Side-chain replacements in a minibinder against archaeal riboflavin kinase

Target, riboflavin kinase from Archaea: MSPIIKVTGNVVTGVNKGSYYVRVYSDEIKKILGSEPYYGTLNVMVSEDDYNKVKSYAKGVIKGFERYGKKFYDVFYLRCRVKNVDGIIVFPTMGGHKNVLEIILPQKIDVKVGEEVSIEVYANDFA

Starting binder: SLLMMMYNELKDKYPAVKKVFHKVRKMKRNGASSDEMWAVVDNEMPGAPKEVKILFGELIYGDDDDQ

Computed backbone of the complex, before any changes:
């Protein structure tokens, strides 16, 4: 039974299309979070070891789809908590940024680029 | 173009699409940021369906098809 894992990292600027993809998957994300997501990502650079460890637990799946000849791939995820706000860490099948955890939350939190944050990671299986 | 095919379908299905699409396209040509353009979409079309979100994502982030 996997415990809660804590990792620490620094807030970085996200990649270009984060808010677009949160909007595209928002119905599925809302089911997972229980509320509408904030249309953006909190991006936290961590060590390679922490990144790989967290990714290994990402068993949740947001199913991909195709629309207008465009493929939107499966996104793997697991639940987390940052500054007492529950959210998800996502691992898209395509894209991403080296050693950056992308976090989707139901609200914008008050953090700045360069700020150190702690992430509580819930390493649970999802159906 | 794929963008214009999507636009032509959606402008007839959702009343606000025509106005917002032209506003955002003008903003893009004038160098607006993606955040500024999304703010217009969110404000003008709250709760927009997935297909409308895809249209605007393709407009905002689309490559050199503008020229």
């Amino acid at each position: 039974m996997s415990p809660i894992i804590k990792v620490t990292g620094n807030v970085v600027t996200g990649v270009n299309k984060g808010s677009y993809y949160v909007r595209v998957y928002s119905d599925e994300i809302k089911k997972i979070l229980g509320s509408e997501p904030y249309y953006g990502t909190l991006n936290v650079m961590v060590s390679e070891d922490d990144y790989n460890k967290v990714k290994s637990y990402a068993k949740g799946v947001i199913k991909g789809f195709e629309r207008y000849g465009k493929k939107f791939y499966d996104v793997f995820y697991l639940r987390c908590r940052v500054k007492n706000v529950d959210g998800i860490i996502v691992f898209p099948t395509m894209g991403g940024h080296k050693n950056v955890l992308e976090i989707i939350l139901p609200q914008k939190i008050d953090v700045k680029v360069g700020e150190e944050v702690s992430i509580e990671v819930y390493a649970n299986d999802f159906a | 173009s794929l963008l214009m095919m999507m636009y032509n379908e959606l402008k007839d299905k959702y009343p606000a699409v025509k106005k917002v699409f032209h506003k955002v396209r003008k903003m893009k040509r004038n160098g607006a940021s993606s955040d500024e353009m999304w703010a217009v979409v969110d404000n003008e079309m709250p709760g927009a369906p997935k297909e409308v979100k895809i249209l605007f994502g393709e407009l905002i982030y689309g490559d050199d098809d503008d020229q």

All structures and effects on binding described here are a prediction model's estimates, not measurements.

1. From what the model says, L2->M + W38->Y + I54->M likely diminishes binding relative to the starting binder, which stays the running best. In binder helix 3, W38 lies against target Y20 and R23, while the smaller tyrosine keeps only R23. In helix 4, methionine at 54 retains target R67 and F72 but loses F65. Position 2 grazes target Y68 either way. The lost aromatic packing may outweigh a new contact between binder E9 and target Y68.

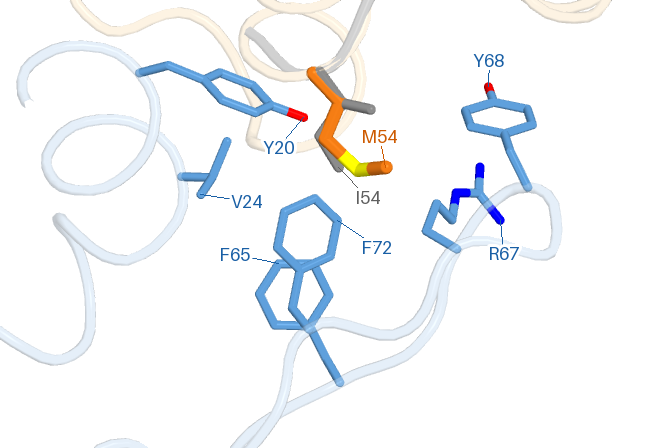
Binder I54->M among target Y20, V24, F65, R67, Y68 and F72, with the old side chain gray, the new one orange and target residues blue. The close-ups each come from a single predicted structure, whose polar contacts are dashed; a bond that most other predictions lack is treated as absent in the text.

2. The D42->N + Y61->F variant is predicted to engage the target far less strongly than the running best. Binder D42 forms a salt bridge with target R23, and binder Y61 rests against target N16, K17 and Y20. The replacements remove a charge and a hydroxyl, but the model cannot place the variant reliably, so its contacts are unknown.

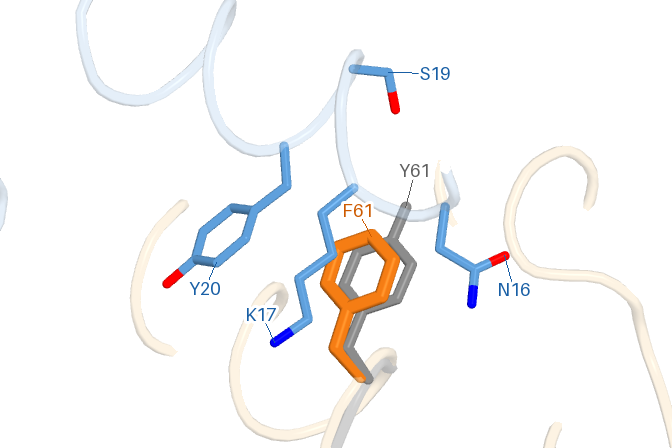
Binder Y61->F, overlaid on the earlier pose, with target N16, K17, S19 and Y20.

3. The binder bearing M6->Q + D42->A is expected to underperform the running best by a wide margin. Glutamine puts a polar amide where M6, in binder helix 1, meets the ring of target Y68, and alanine cannot pair with target R23. No dependable binding mode emerges, and either replacement could be responsible.

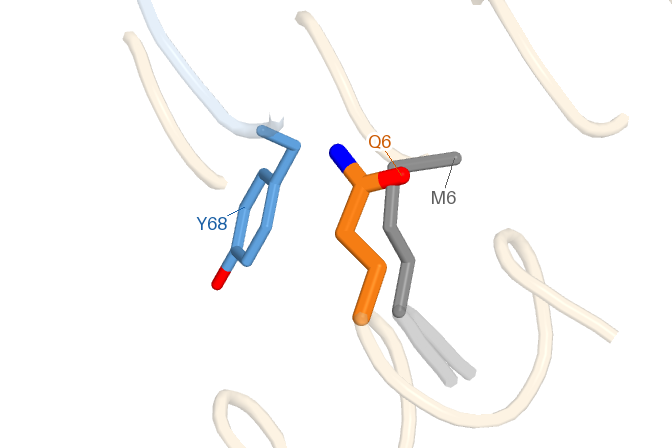
Binder M6->Q beside target Y68.

4. The binder with M6->I + K50->R is predicted to far outbind the running best and takes its place. I6 preserves the contact with target Y68. In helix 4, R50 still lies against target F65 and adds a hydrogen bond to the target's V24 backbone and a salt bridge with its E28, plausibly through arginine's longer reach and extra donors. Binder D42, K53 and I54 gain contacts with target Y39, the R23 backbone and Y68, respectively, while binder E58 loses its hydrogen bond to target Y20. Both replacements carry forward, their separate contributions unresolved.

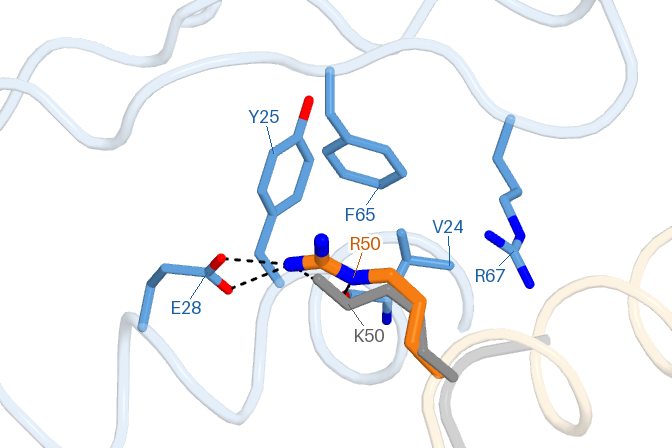
Binder K50->R with target V24, Y25, E28, F65 and R67.

5. According to the model, I6->W + G57->M likely diminishes binding sharply. Binder I6 sits against target Y68, and G57, in helix 4, only brushes target Y20. Both replacements add bulk, so crowding is a possible cause, though the variant's placement is too uncertain to show it.

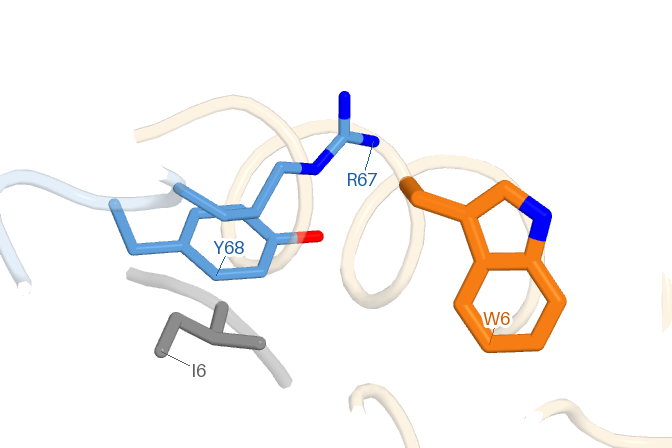
Binder I6->W, overlaid on the earlier pose, with target R67 and Y68.

6. The I6->L + D42->Y variant is computed to engage the target much less strongly than the running best. Leucine changes the branching next to target Y68, while tyrosine puts a large neutral ring where binder D42 pairs with target R23 and touches Y39. As in the earlier designs that remove this charge, the model finds no convincing complex.

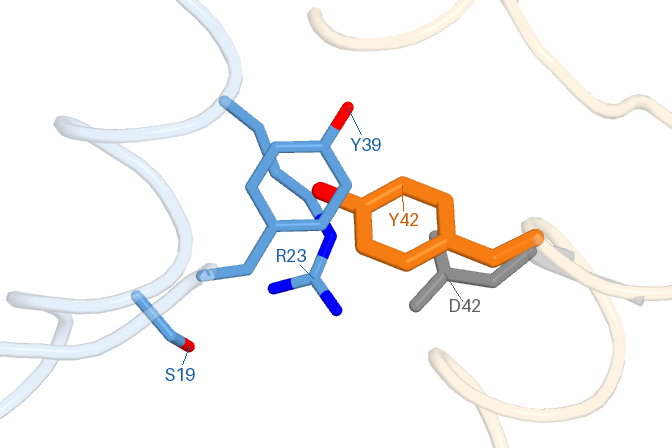
Binder D42->Y, overlaid on the earlier pose, with target S19, R23 and Y39.

7. The binder bearing I6->Y + K53->Y + G57->I is predicted to fall far short of the running best. It gives up the amine through which binder K53 hydrogen-bonds to target S26 and the R23 backbone, and enlarges the residues facing target Y68 and Y20. Without a trustworthy structure, these effects cannot be told apart.

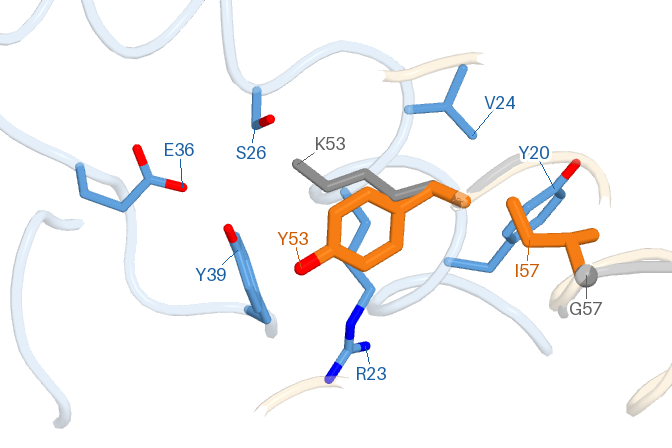
Binder K53->Y + G57->I, overlaid on the earlier pose, with target Y20, R23, V24 and S26.

8. The binder with D42->F + R50->F greatly underperforms the running best in the prediction. Phenylalanine can reproduce neither the salt bridge from binder D42 to target R23 nor the polar links from binder R50 to target V24 and E28. Losing both sets may be why the model cannot settle on an arrangement.

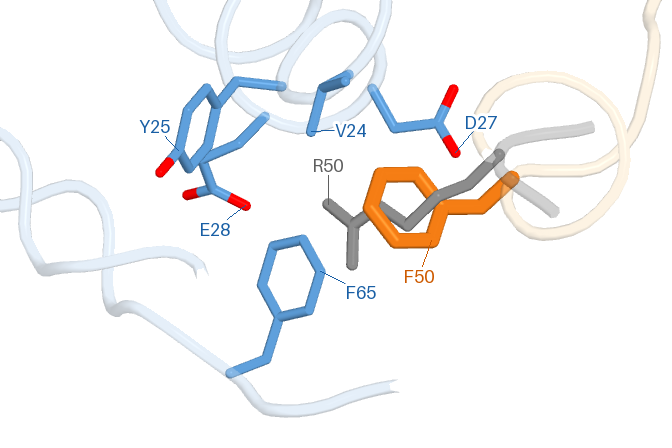
Binder R50->F with target V24, Y25, D27, E28 and F65.

9. From what the model says, D42->E + Y61->F likely weakens binding greatly. Binder E42 keeps the salt bridge with target R23 but leaves Y39, and binder F61 touches target N16, K17 and Y20. Binder K53 loses its bond to the target's R23 backbone and I54 loses target R67, while binder M5 and E58 gain contacts. Aspartate's shorter reach or tyrosine's hydroxyl may matter, but these mixed changes do not explain so large a drop.

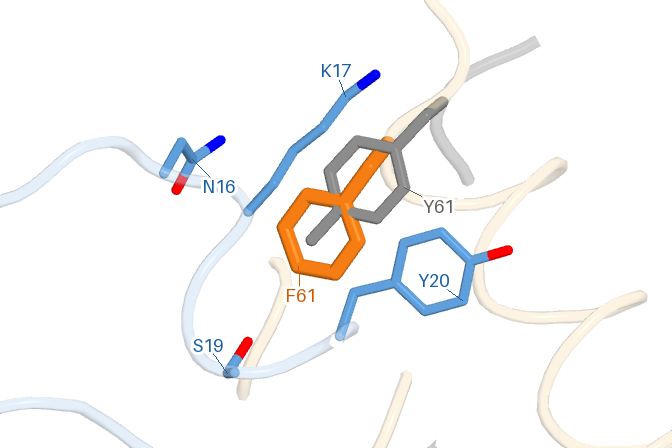
Binder Y61->F with target N16, K17, S19 and Y20.

10. The L2->F + Y61->D variant is expected to engage the target far less strongly than the running best. Binder F2 adds target Y68 to that position's contact with K70. Binder D61 stays beside target K17 but no longer reaches Y20, suggesting that an acid near the lysine is a poor substitute for a ring against the tyrosine. Binder D42 also loses target Y39, and K53 its backbone bond, although binder E51 and E58 gain hydrogen bonds.

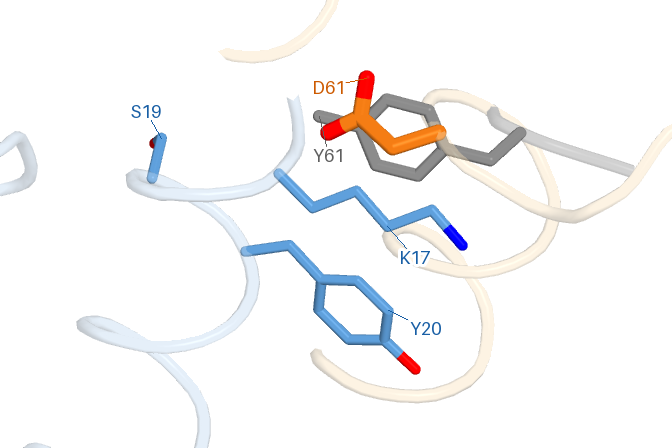
Binder Y61->D with target K17, S19 and Y20.

11. The binder bearing I6->M + E44->M + R50->K is predicted to underperform the running best. This is the starting binder apart from position 44, which has no lasting target contact before or after. Binder K50 retains target E28 and F65 but lacks the bond to the V24 backbone. Binder M6 still meets target Y68, while I54 no longer does. The result supports keeping I6 and R50 together.

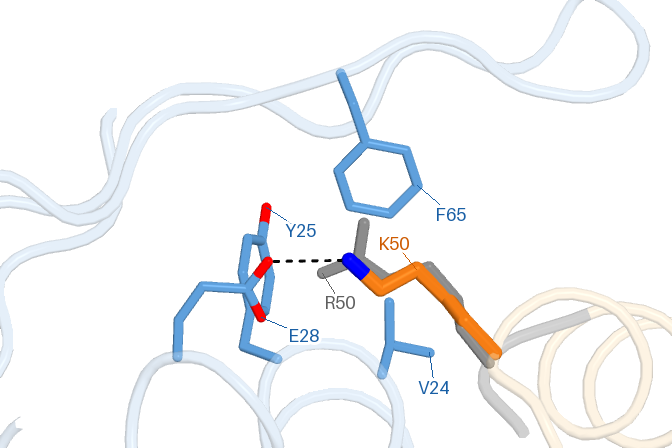
Binder R50->K with target V24, Y25, E28 and F65.

12. The binder with E9->F + R50->Y + Y61->Q trails the running best by far in predicted binding. Binder F9 makes fuller contact with target Y68. Binder Y50 lies against target F65 and R67 but forfeits the polar links to V24 and E28, and binder Q61 trades ring packing with target Y20 for a bond to its backbone. Contacts are gained and lost elsewhere, and the new ones apparently do not make up for the old.

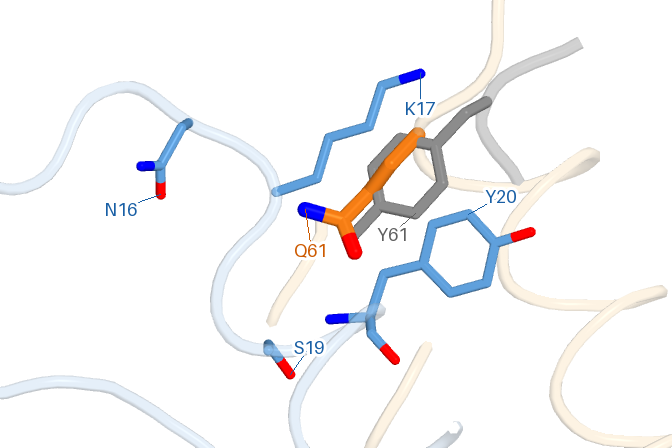
Binder Y61->Q with target N16, K17, S19 and Y20.

13. According to the model, L10->N + N43->K + K53->Y likely enhances binding, and this design becomes the running best. Where binder L10 only skims target Y68, N10 hydrogen-bonds to it. Binder Y53 stays against target R23 but gives up lysine's hydrogen bonds, and binder D42 loses target Y39. Position 43 makes no stable target contact. The new bond or a ring lying along the arginine could supply the gain, but neither is isolated. All three replacements carry forward.

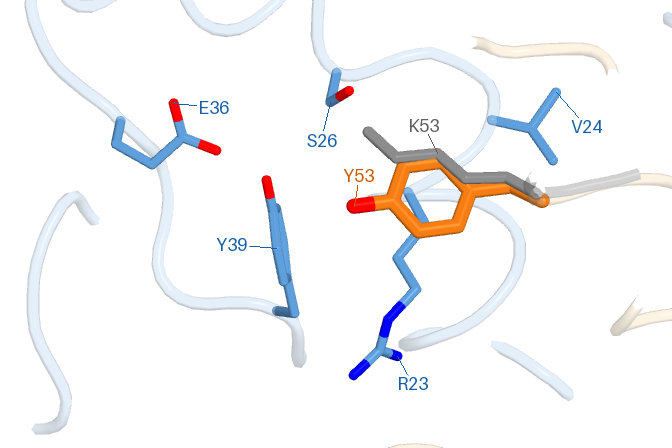
Binder K53->Y with target R23, V24, S26, E36 and Y39.

14. The D42->I + G57->M variant is modelled as engaging the target far less strongly than the running best. Isoleucine removes the charge facing target R23, and methionine adds a long side chain near target Y20. The binder's placement is again uncertain, as in each earlier design that neutralizes position 42 or enlarges 57.

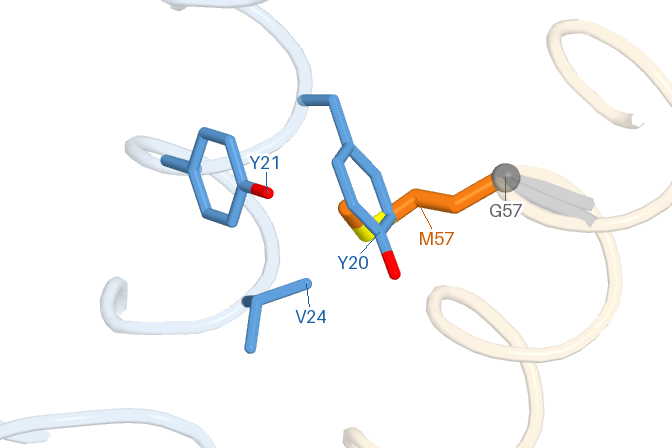
Binder G57->M, overlaid on the earlier pose, with target Y20, Y21 and V24.

15. The binder bearing D42->E + E58->F is predicted to underperform the running best severely. Binder E42 still pairs with target R23. In helix 4, F58 touches target Y68 and K70 but cannot form glutamate's salt bridge with K70. The binder shifts, parting its E9 from target R67 and bringing its R50, in place of K13, near that positive charge. Poorer charge pairing is a plausible cause.

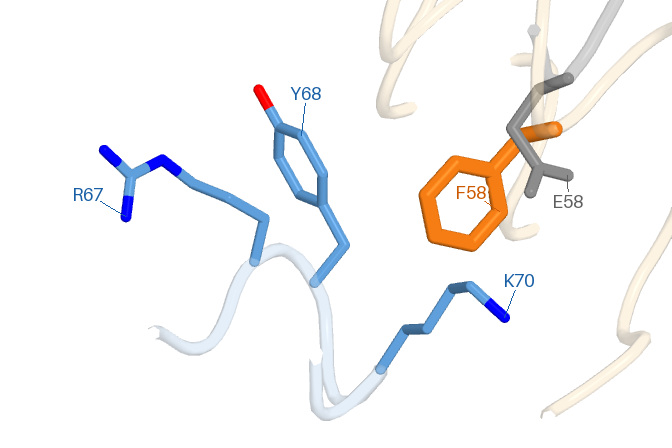
Binder E58->F with target R67, Y68 and K70.

16. The binder with L2->Y + E9->A roughly matches the running best in predicted binding, and neither replacement is kept. Unlike the loosely touching leucine, binder Y2 rests against target Y68 and hydrogen-bonds to its backbone. Binder A9 loses the salt bridge with target R67 and most of the Y68 contact. Gain and loss may cancel, or both positions may matter little.

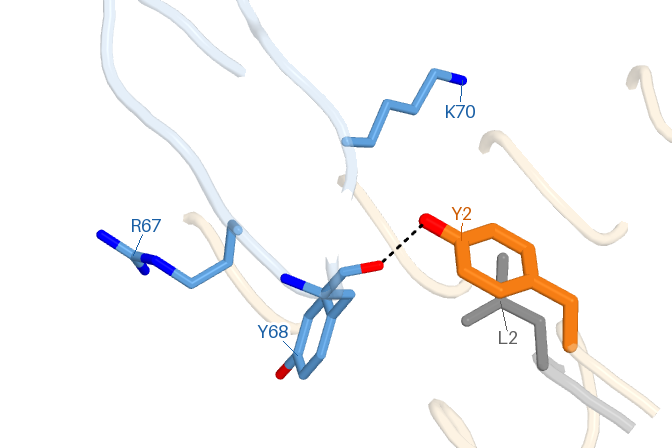
Binder L2->Y with target R67, Y68 and K70.

17. From what the model says, I6->M + R50->K + Y53->R likely diminishes binding greatly. Binder M6 keeps target Y68, and K50 keeps target F65 but loses the V24 backbone bond. Binder R53 remains against target R23 and adds hydrogen bonds to its backbone and to target S26, plus a salt bridge with target D27. These added polar contacts do not rescue the design, and the size of the drop is not evident from the interface.

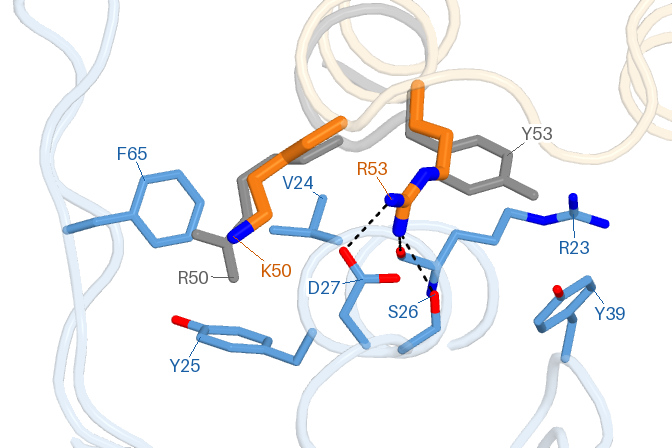
Binder Y53->R + R50->K with target R23, V24, S26, D27 and F65.

18. The K43->N + R50->K + Y53->K variant is expected to engage the target less strongly than the running best. Binder K53 recovers its bonds to target S26 and the R23 backbone, binder D42 regains target Y39, and position 43 still has no steady partner. Binder K50 pairs with target E28 but again misses the V24 backbone. That bond, the ring at 53, or both may be worth more than the lysine contacts.

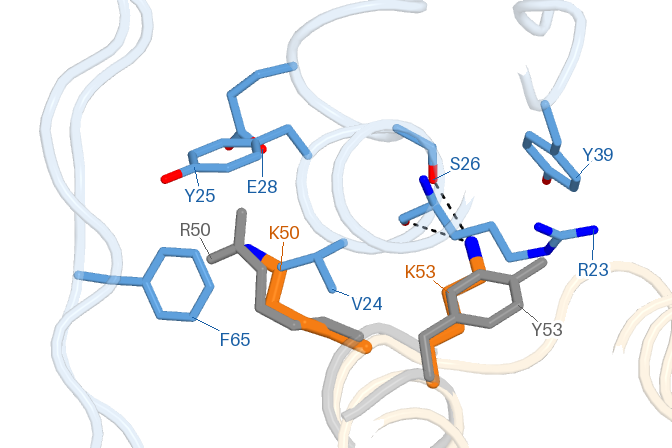
Binder Y53->K + R50->K with target R23, V24, S26, E28 and F65.

19. The binder bearing E51->Y + I54->Y is computed to perform far below the running best. Binder Y51 largely loses glutamate's contact with target Y68. Binder Y54 adds target V24 and F65 to R67, Y68 and F72, but binder R50 leaves target F65 and pairs with target D27, and binder E9 loses its salt bridge. The larger ring at 54 may win contacts by displacing its neighbours.

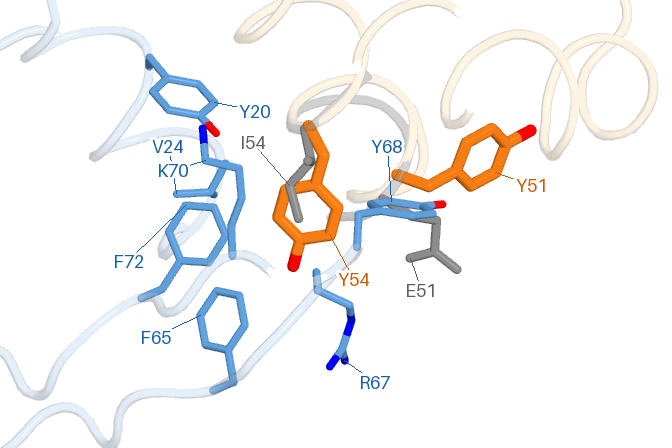
Binder I54->Y + E51->Y with target V24, F65, R67, Y68 and F72.

The overall best is design 13, which carries M6->I + L10->N + N43->K + K50->R + K53->Y. It is predicted to bind far better than the starting binder, with a confidently modelled interface.

Final binder: SLLMMIYNENKDKYPAVKKVFHKVRKMKRNGASSDEMWAVVDKEMPGAPREVYILFGELIYGDDDDQ

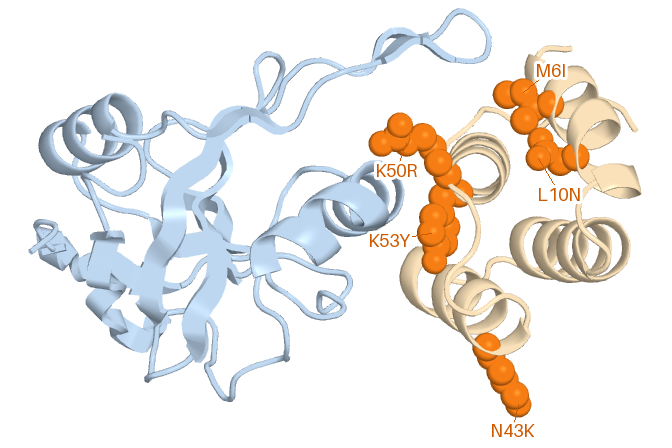
The whole final complex, with the target pale blue, the binder pale orange and side chains that differ from the start as orange spheres.

The predictions favor a binder that covers two patches of this target, although every design combines replacements, so preferences at single positions are inferences. Around target Y20 and R23, they favor aromatic side chains and a short acid: binder W38 against both residues, Y53 along R23, D42 paired with R23, and Y61 against target K17 and Y20.

Around target F65, R67, Y68, K70 and F72, they favor compact branched side chains with polar partners nearby. Binder I6 and I54 supply the packing, N10 hydrogen-bonds to target Y68, and E58 pairs with target K70. Binder R50 links the patches by touching target F65 and bonding to the V24 backbone, a bond lysine does not make in these models. Binder positions 2 and 9 appear more tolerant, and 43 and 44 have no steady contact.

The predictions disfavor designs that replace binder D42, especially with an uncharged residue, or that put bulk at G57 or I54. They also disfavor those that give up R50, E58 or Y61, even when Y61 becomes phenylalanine. Extra contacts alone do not ensure better predicted binding, particularly when they displace existing ones.